# Side-chain requirements for a nanobody against a MoaD/ThiS family protein

The site on this MoaD/ThiS family protein, from an Alphaproteobacteria bacterium, poses a mixed chemical problem. Aromatic and aliphatic side chains lie among polar groups beside a glycine-ended tail, so a binder must cover nonpolar surface without leaving hydrogen-bonding groups buried and unpaired.

Target sequence: MATVRFTSALKRFLAAPPAEVAGATVGEALAAVFEARPALRGYVLDDQGALRRHVAVYIGGEAVRDRVKLSDPIGPEDDIYVFQALTGG

Starting nanobody (VHH): EVQLVESGGGLVQPGGSLRLSCAASGGTLEDYLTGWFRQAPGKEREFVAAIHQSLGFRAYADSVKGRFTISADNSKNTAYLQMNSLKPEDTAVYYCAKENDYPDYDWGQGTLVTVSS

Folding the sequences together gives this model.
Amino acid sequence: MATVRFTSALKRFLAAPPAEVAGATVGEALAAVFEARPALRGYVLDDQGALRRHVAVYIGGEAVRDRVKLSDPIGPEDDIYVFQALTGG
Amino acid sequence: EVQLVESGGGLVQPGGSLRLSCAASGGTLEDYLTGWFRQAPGKEREFVAAIHQSLGFRAYADSVKGRFTISADNSKNTAYLQMNSLKPEDTAVYYCAKENDYPDYDWGQGTLVTVSS
């Protein structure tokens, strides 16, 4: 199972412990997290189901490419990180 | 309020090395995403590298992979960027940034790196 990990900044508002989830894509992994913790969805996704502009998701050290459909593939030992977006300007 | 102070910039020849430091006060780095960005004259600021120690996360821009290494020392509350095999294209002001709880990022003042023969 892949592991979804959240930034410490979310802990101020909402419990977001690491979650071990099944799924073939980032979108499926996040959906499994939200099924268990529905309150997290609004912090991560917009009304259209895309990543919010202020959210970055990484698979290991690589940023997710598909921010809209979240179709990036994942494997059972992948670490998925959910952060505030790293803005460069 | 967190303050970030970058140091270690300077003039170096192509192929040389520098180590940048980002010392934090008013908050700890260990549980927060910390990163390096750079801005060359006339260009947009660009991502260089990031670390989140307690999550075991590191990421690098493609242009620096294999040459730059981000690290941190919790006892000194300091992040580092080891820059090896420097190129003239690496010339920029380098900024440290740390995630905060608002949510947003706190930024340092920058340290200049010049790579020139």

All structures and binding outcomes described here come from computation, not experiment. Residues are numbered sequentially along each chain rather than by an antibody scheme, and every change is in the binder.

## 1. Ala59→Val + Pro103→Asn + Tyr105→Trp

Ala59→Val + Pro103→Asn + Tyr105→Trp ranks far worse than the starting design. Originally, binder Ala59 lies against target Tyr58 and Gly61, while Pro103 and Tyr105 in CDR3 meet target Gln84. The mutant cannot be placed reliably, and no single change can be blamed.

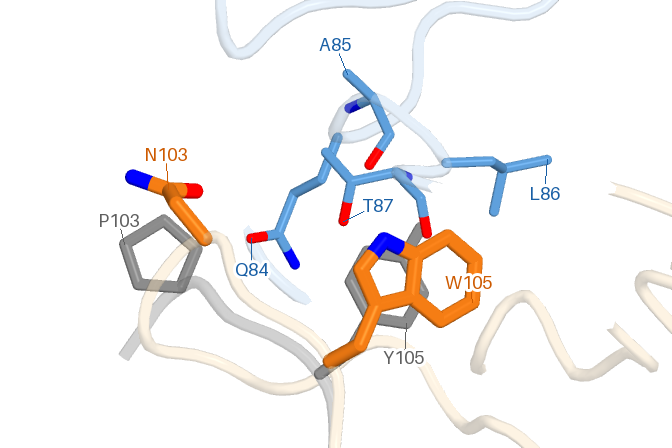
Tyr105→Trp and Pro103→Asn overlaid on the earlier pose, with old side chains gray, new ones orange, and target Gln84 to Thr87 blue. These views use one predicted model apiece and draw its polar contacts as dashes; the text follows the consensus of the predictions, so the two can differ.

## 2. Tyr102→Trp

Tyr102→Trp leaves the ranking about the same and is not kept. The tyrosine has no steady partner, whereas the larger indole reaches target residues including Leu10, Phe13, Tyr43 and Val55. Losses elsewhere, among them the backbone hydrogen bond from binder Leu55 to target Tyr81, may offset this packing.

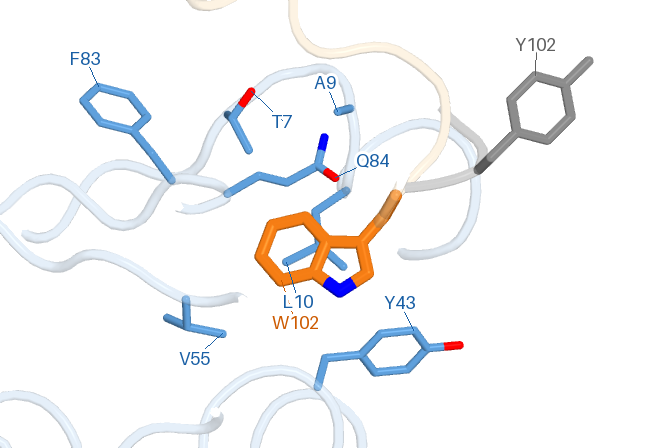
Tyr102→Trp near target Leu10, Tyr43 and Val55, with the old binder overlaid on the new pose.

## 3. Asp31→Gly

Predicted binding is essentially unchanged by Asp31→Gly, so the starting design stays. This CDR1 position hydrogen-bonds to target Ser8 through its backbone, which glycine can also do.

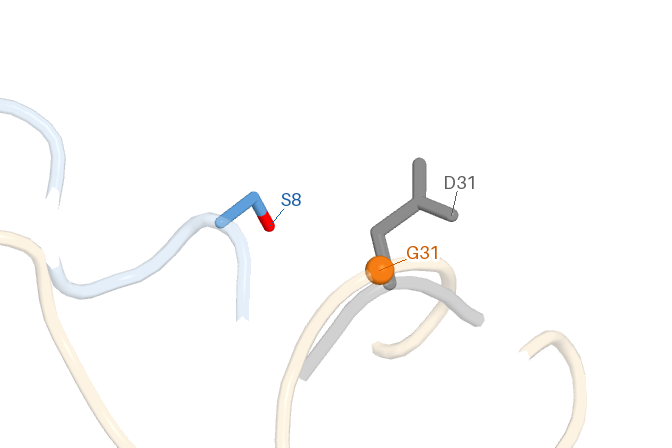
Asp31→Gly beside target Ser8.

## 4. Phe57→Ile + Tyr105→Met

Phe57→Ile + Tyr105→Met is predicted to bind far more weakly. Binder Phe57 normally sits among target Tyr58, Tyr81 and Phe83, and binder Tyr105 against target Gln84 and Leu86. Losing either ring could be costly, but the mutant has no dependable pose to examine.

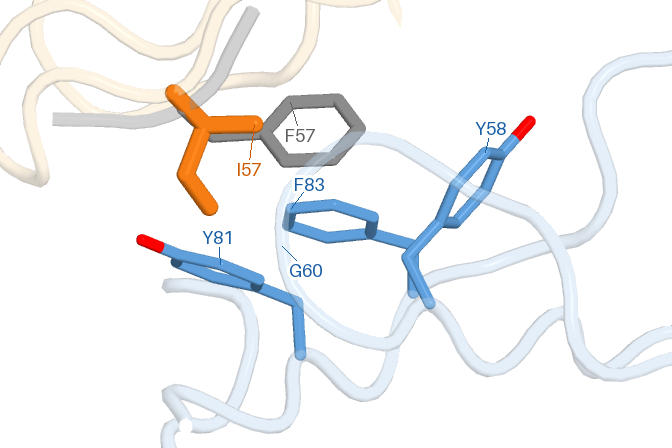
Phe57→Ile overlaid on the earlier pose, near target Tyr58, Tyr81 and Phe83.

## 5. Tyr102→Trp + Pro103→Leu

Tyr102→Trp + Pro103→Leu ranks better and becomes the best design so far. The leucine keeps proline's contact with target Gln84 and adds target Ala9 and Phe13, while the tryptophan only grazes target Arg12 and Phe13. Since Tyr102→Trp alone is neutral, the gain appears to need the leucine, whose nonpolar reach or freer backbone may act alone or with the tryptophan.

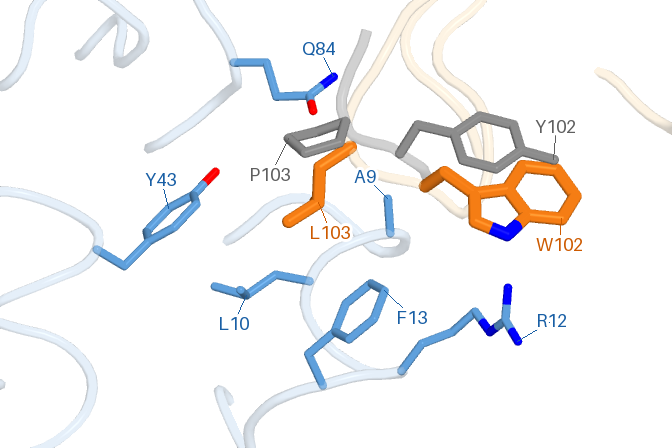
Pro103→Leu and Tyr102→Trp near target Ala9, Arg12, Phe13 and Gln84.

## 6. Glu99→Gly + Asp101→Ala + Leu103→Tyr

Weaker binding is predicted for Glu99→Gly + Asp101→Ala + Leu103→Tyr. CDR3 loses the hydrogen bonds from position 99 to target Thr7 and from position 101 to target Arg12, and position 103 shifts to target His54. Binder Trp102 gains contacts, apparently too little to compensate.

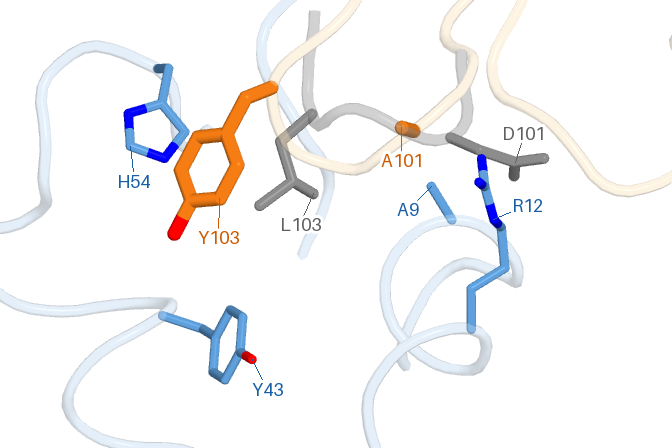
Leu103→Tyr and Asp101→Ala near target Ala9, Arg12 and His54, with the old binder overlaid on the new pose.

## 7. His52→Tyr

His52→Tyr ranks about level with the best design so far and is not adopted. In CDR2, the tyrosine retains contact with target Phe83, reaches target Thr7 and hydrogen-bonds to target Ser8. The contacts do not explain why these additions bring no gain.

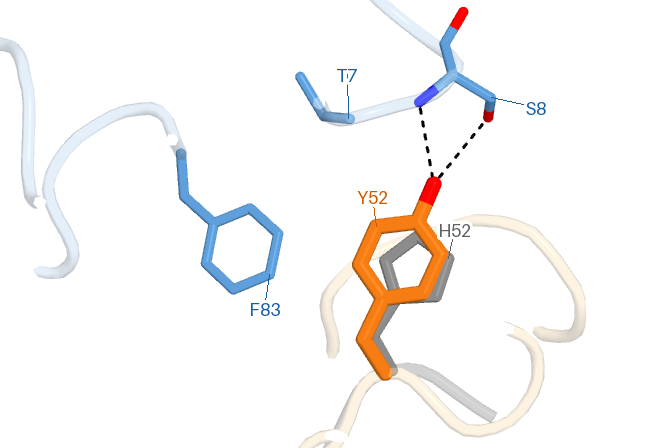
His52→Tyr beside target Thr7, Ser8 and Phe83.

## 8. Thr34→Asn + His52→Tyr + Tyr105→Val

Thr34→Asn + His52→Tyr + Tyr105→Val is predicted to bind more tightly, and all three changes carry forward. Binder Tyr52 again bonds to target Ser8, and binder Asn34 brushes target Leu86. The valine keeps packing against that leucine but gives up tyrosine's contacts with target Gln84. As His52→Tyr alone is neutral, at least one other change presumably contributes, though the contacts do not show how.

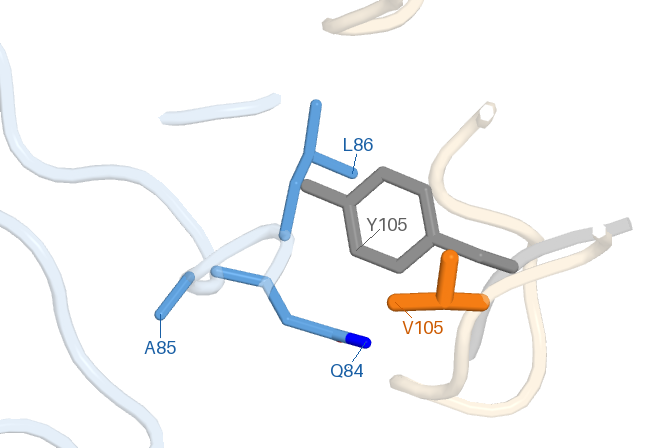
Tyr105→Val beside target Gln84, Ala85 and Leu86.

## 9. Asn100→Lys + Asp104→Tyr

With Asn100→Lys + Asp104→Tyr, the design ranks far worse. Beforehand, binder Asn100 scarcely reaches target Ala9, and binder Asp104 bonds to target Gln84 through its backbone. These modest contacts do not explain why the mutant lacks a reliable pose.

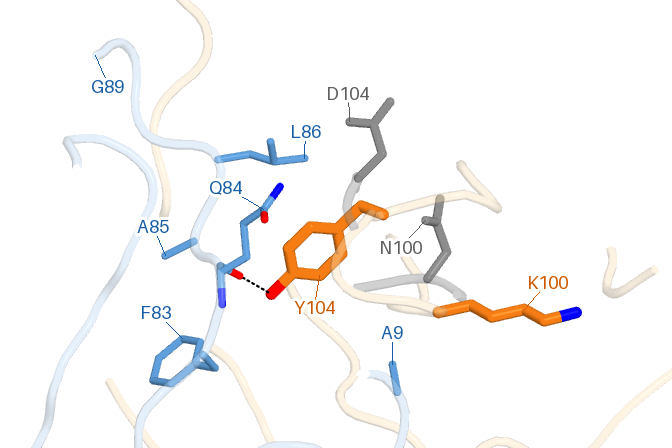
Asp104→Tyr and Asn100→Lys near target Ala9, Gln84 and Leu86.

## 10. Tyr52→Asp + Leu103→Gly

Tyr52→Asp + Leu103→Gly is expected to bind much more weakly. A short carboxylate replaces the ring lying on target Thr7 and Phe83, and glycine removes the side chain meeting target Ala9, Phe13 and Tyr43. Either loss of packing could underlie the mutant's uncertain placement.

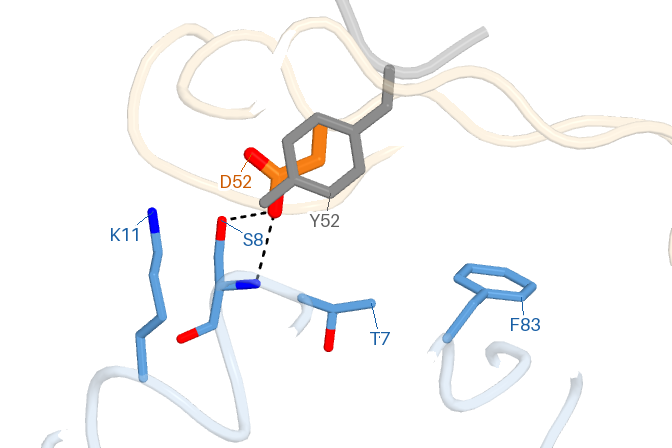
Tyr52→Asp near target Thr7, Ser8 and Phe83.

## 11. Leu33→Phe + Leu103→Gly

The mutant Leu33→Phe + Leu103→Gly ranks far worse. Binder Leu33 fits against target Phe83 and Leu86, where a ring might be crowded. However, no trustworthy pose emerges, and the glycine shared with the preceding mutant could account for both results.

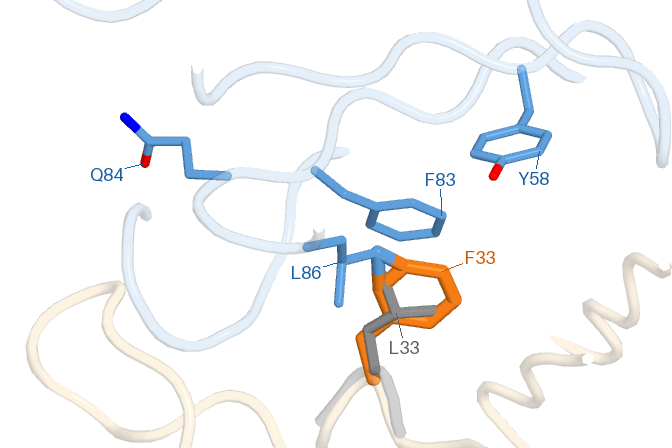
Leu33→Phe near target Tyr58, Phe83 and Leu86.

## 12. Asp104→Lys

Tighter binding is predicted for Asp104→Lys, which joins the best design so far. The backbone hydrogen bond to target Gln84 persists. Binder Glu99 gains a bond to that glutamine and binder Tyr32 reaches target Ser8, while binder Leu103 leaves target Ala9 and Phe13. The lysine forms no modelled salt bridge, so the charge reversal may work indirectly, perhaps by easing repulsion within the acidic CDR3.

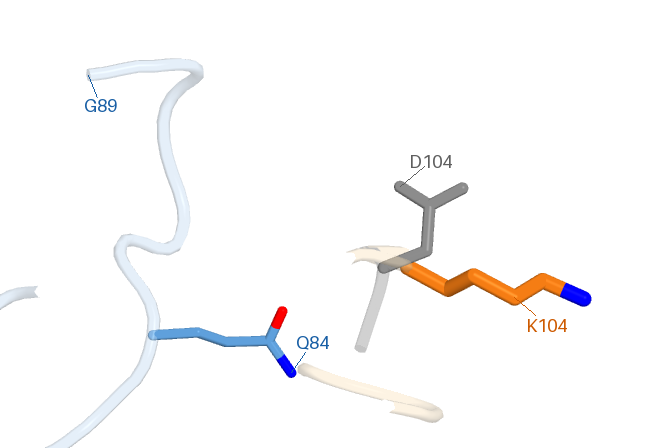
Asp104→Lys near target Gln84 and Gly89.

## 13. Phe57→Val + Arg58→Phe + Glu99→Ile

Phe57→Val + Arg58→Phe + Glu99→Ile ranks much worse. Binder Arg58 hardly touches the target, but the other changes remove the ring against target Tyr58, Tyr81 and Phe83 and the carboxylate bonded to target Thr7 and Gln84. Those losses are plausible causes, although the mutant's pose is unresolved.

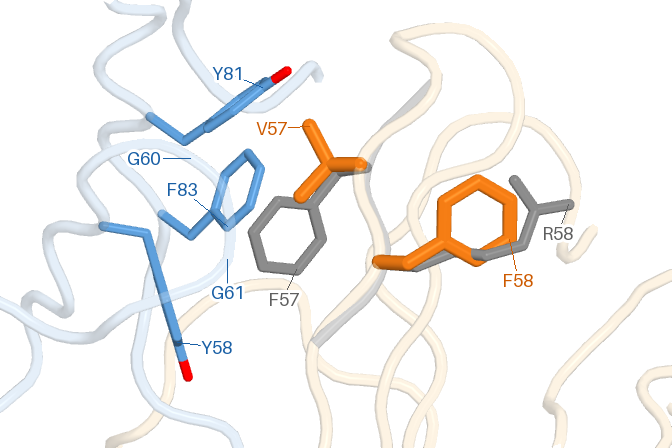
Phe57→Val and Arg58→Phe overlaid on the earlier pose, near target Tyr58, Gly61, Tyr81 and Phe83.

## 14. Tyr32→Phe + Leu55→Pro

Tyr32→Phe + Leu55→Pro is predicted to bind far more weakly. Binder position 32 loses target Ala9, position 55 loses target Phe83, and binder Ala59 parts from target Gly61. Proline may reach less far and distort CDR2, but its effect cannot be separated from that of the missing hydroxyl.

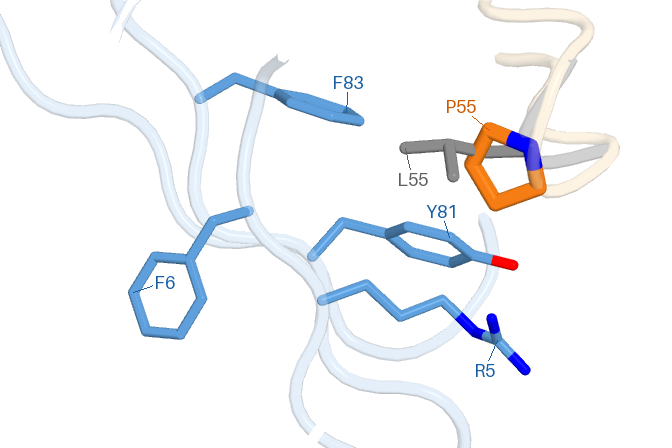
Leu55→Pro beside target Arg5, Tyr81 and Phe83.

## 15. Tyr52→Trp + Ala59→Gly + Leu103→Val

A far worse ranking follows Tyr52→Trp + Ala59→Gly + Leu103→Val. Tryptophan lacks the hydroxyl suited to target Ser8, glycine drops the methyl facing target Tyr58 and Gly61, and valine shortens the side chain against target His54. Without a credible pose, each remains a possible cause.

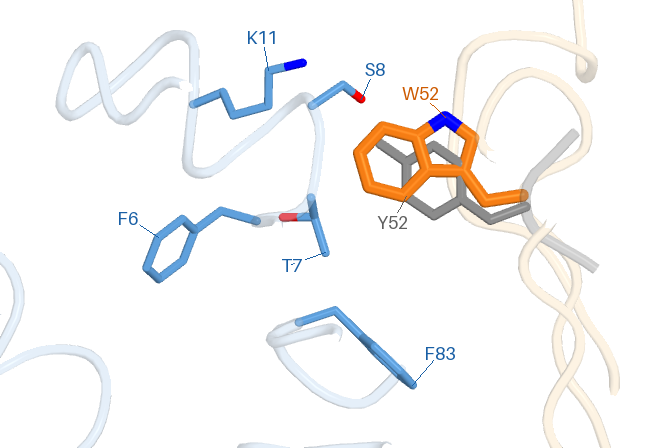
Tyr52→Trp near target Thr7, Ser8 and Phe83.

## 16. Trp102→Leu + Leu103→Gln

For Trp102→Leu + Leu103→Gln, modelled binding is much weaker. In the best design so far, binder Trp102 nestles among target Thr7, Leu10, Phe13, Tyr43, Val55 and Gln84. Leucine holds none of these contacts, and the new glutamine only skims target His54 and Gln84. Lost packing at one or both positions probably explains the decline.

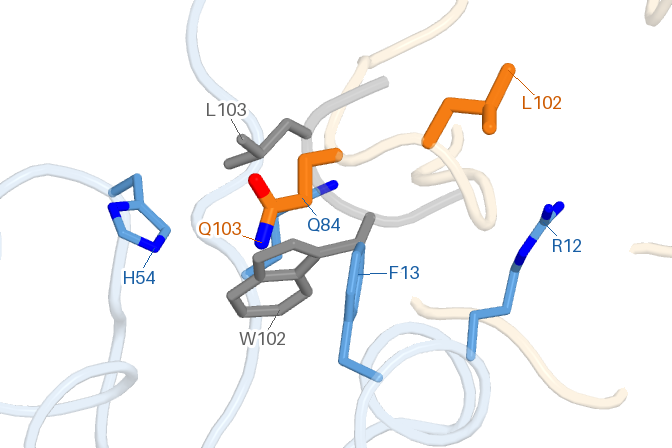
Trp102→Leu and Leu103→Gln near target Phe13, His54 and Gln84, with the old binder overlaid on the new pose.

## 17. Asn34→Trp + Phe57→Val + Glu99→Tyr

Asn34→Trp + Phe57→Val + Glu99→Tyr ranks far worse. It adds bulk near target Leu86, removes the ring facing target Tyr58, Tyr81 and Phe83, and replaces the carboxylate bonded to target Thr7 and Gln84. The resulting complex is too uncertain to interpret further.

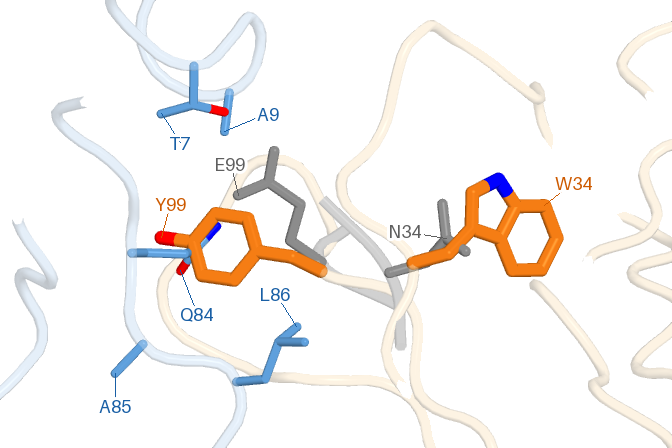
Glu99→Tyr and Asn34→Trp overlaid on the earlier pose, near target Thr7, Gln84 and Leu86.

## The final design and the target's preferences

The best design overall is mutant 12, which ranks far better than the start and has a confidently predicted interface. It carries Thr34→Asn + His52→Tyr + Tyr102→Trp + Pro103→Leu + Asp104→Lys + Tyr105→Val.

Final sequence: EVQLVESGGGLVQPGGSLRLSCAASGGTLEDYLNGWFRQAPGKEREFVAAIYQSLGFRAYADSVKGRFTISADNSKNTAYLQMNSLKPEDTAVYYCAKENDWLKVDWGQGTLVTVSS

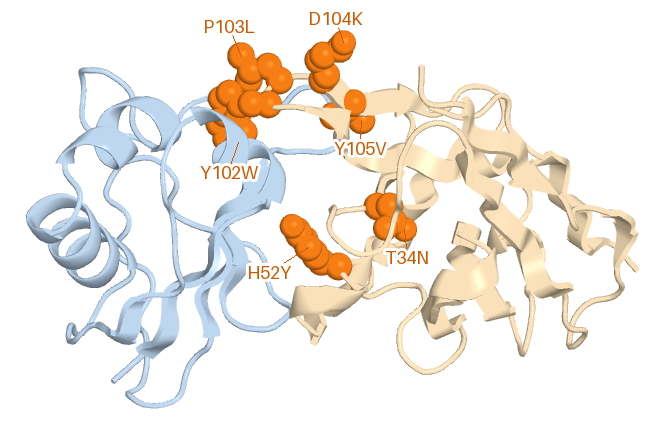
The final complex, with the target pale blue, the binder pale orange, and side chains that differ from the start as orange spheres.

The predictions favor nonpolar cover for two target surfaces. Binder Leu33, Tyr52, Leu55, Phe57 and the small Ala59 cover the strand face formed by target Tyr58, Tyr81 and Phe83. The large ring of binder Trp102 lies against target Leu10, Phe13, Tyr43 and Val55, though it improves the ranking only when introduced with Leu103. Along the tail, binder Leu33, Phe37 and Val105 meet target Leu86, and position 105 need not be aromatic.

The favored polar contacts join binder Glu99 to target Thr7 and Gln84, binder Tyr52 to target Ser8, and the CDR3 backbone to target Gln84. Lysine is preferred to aspartate at binder position 104, the only change that helps in isolation, whereas the side chain at 31 appears dispensable. A salt bridge from binder Lys65 to target Glu62 is present but untested.

The predictions disfavor combinations that replace binder Phe57 with a smaller aliphatic residue, remove the Glu99 carboxylate, put proline at 55, or exchange Trp102 or Leu103. Because these changes always come with others, they mark positions to treat cautiously rather than individually established requirements.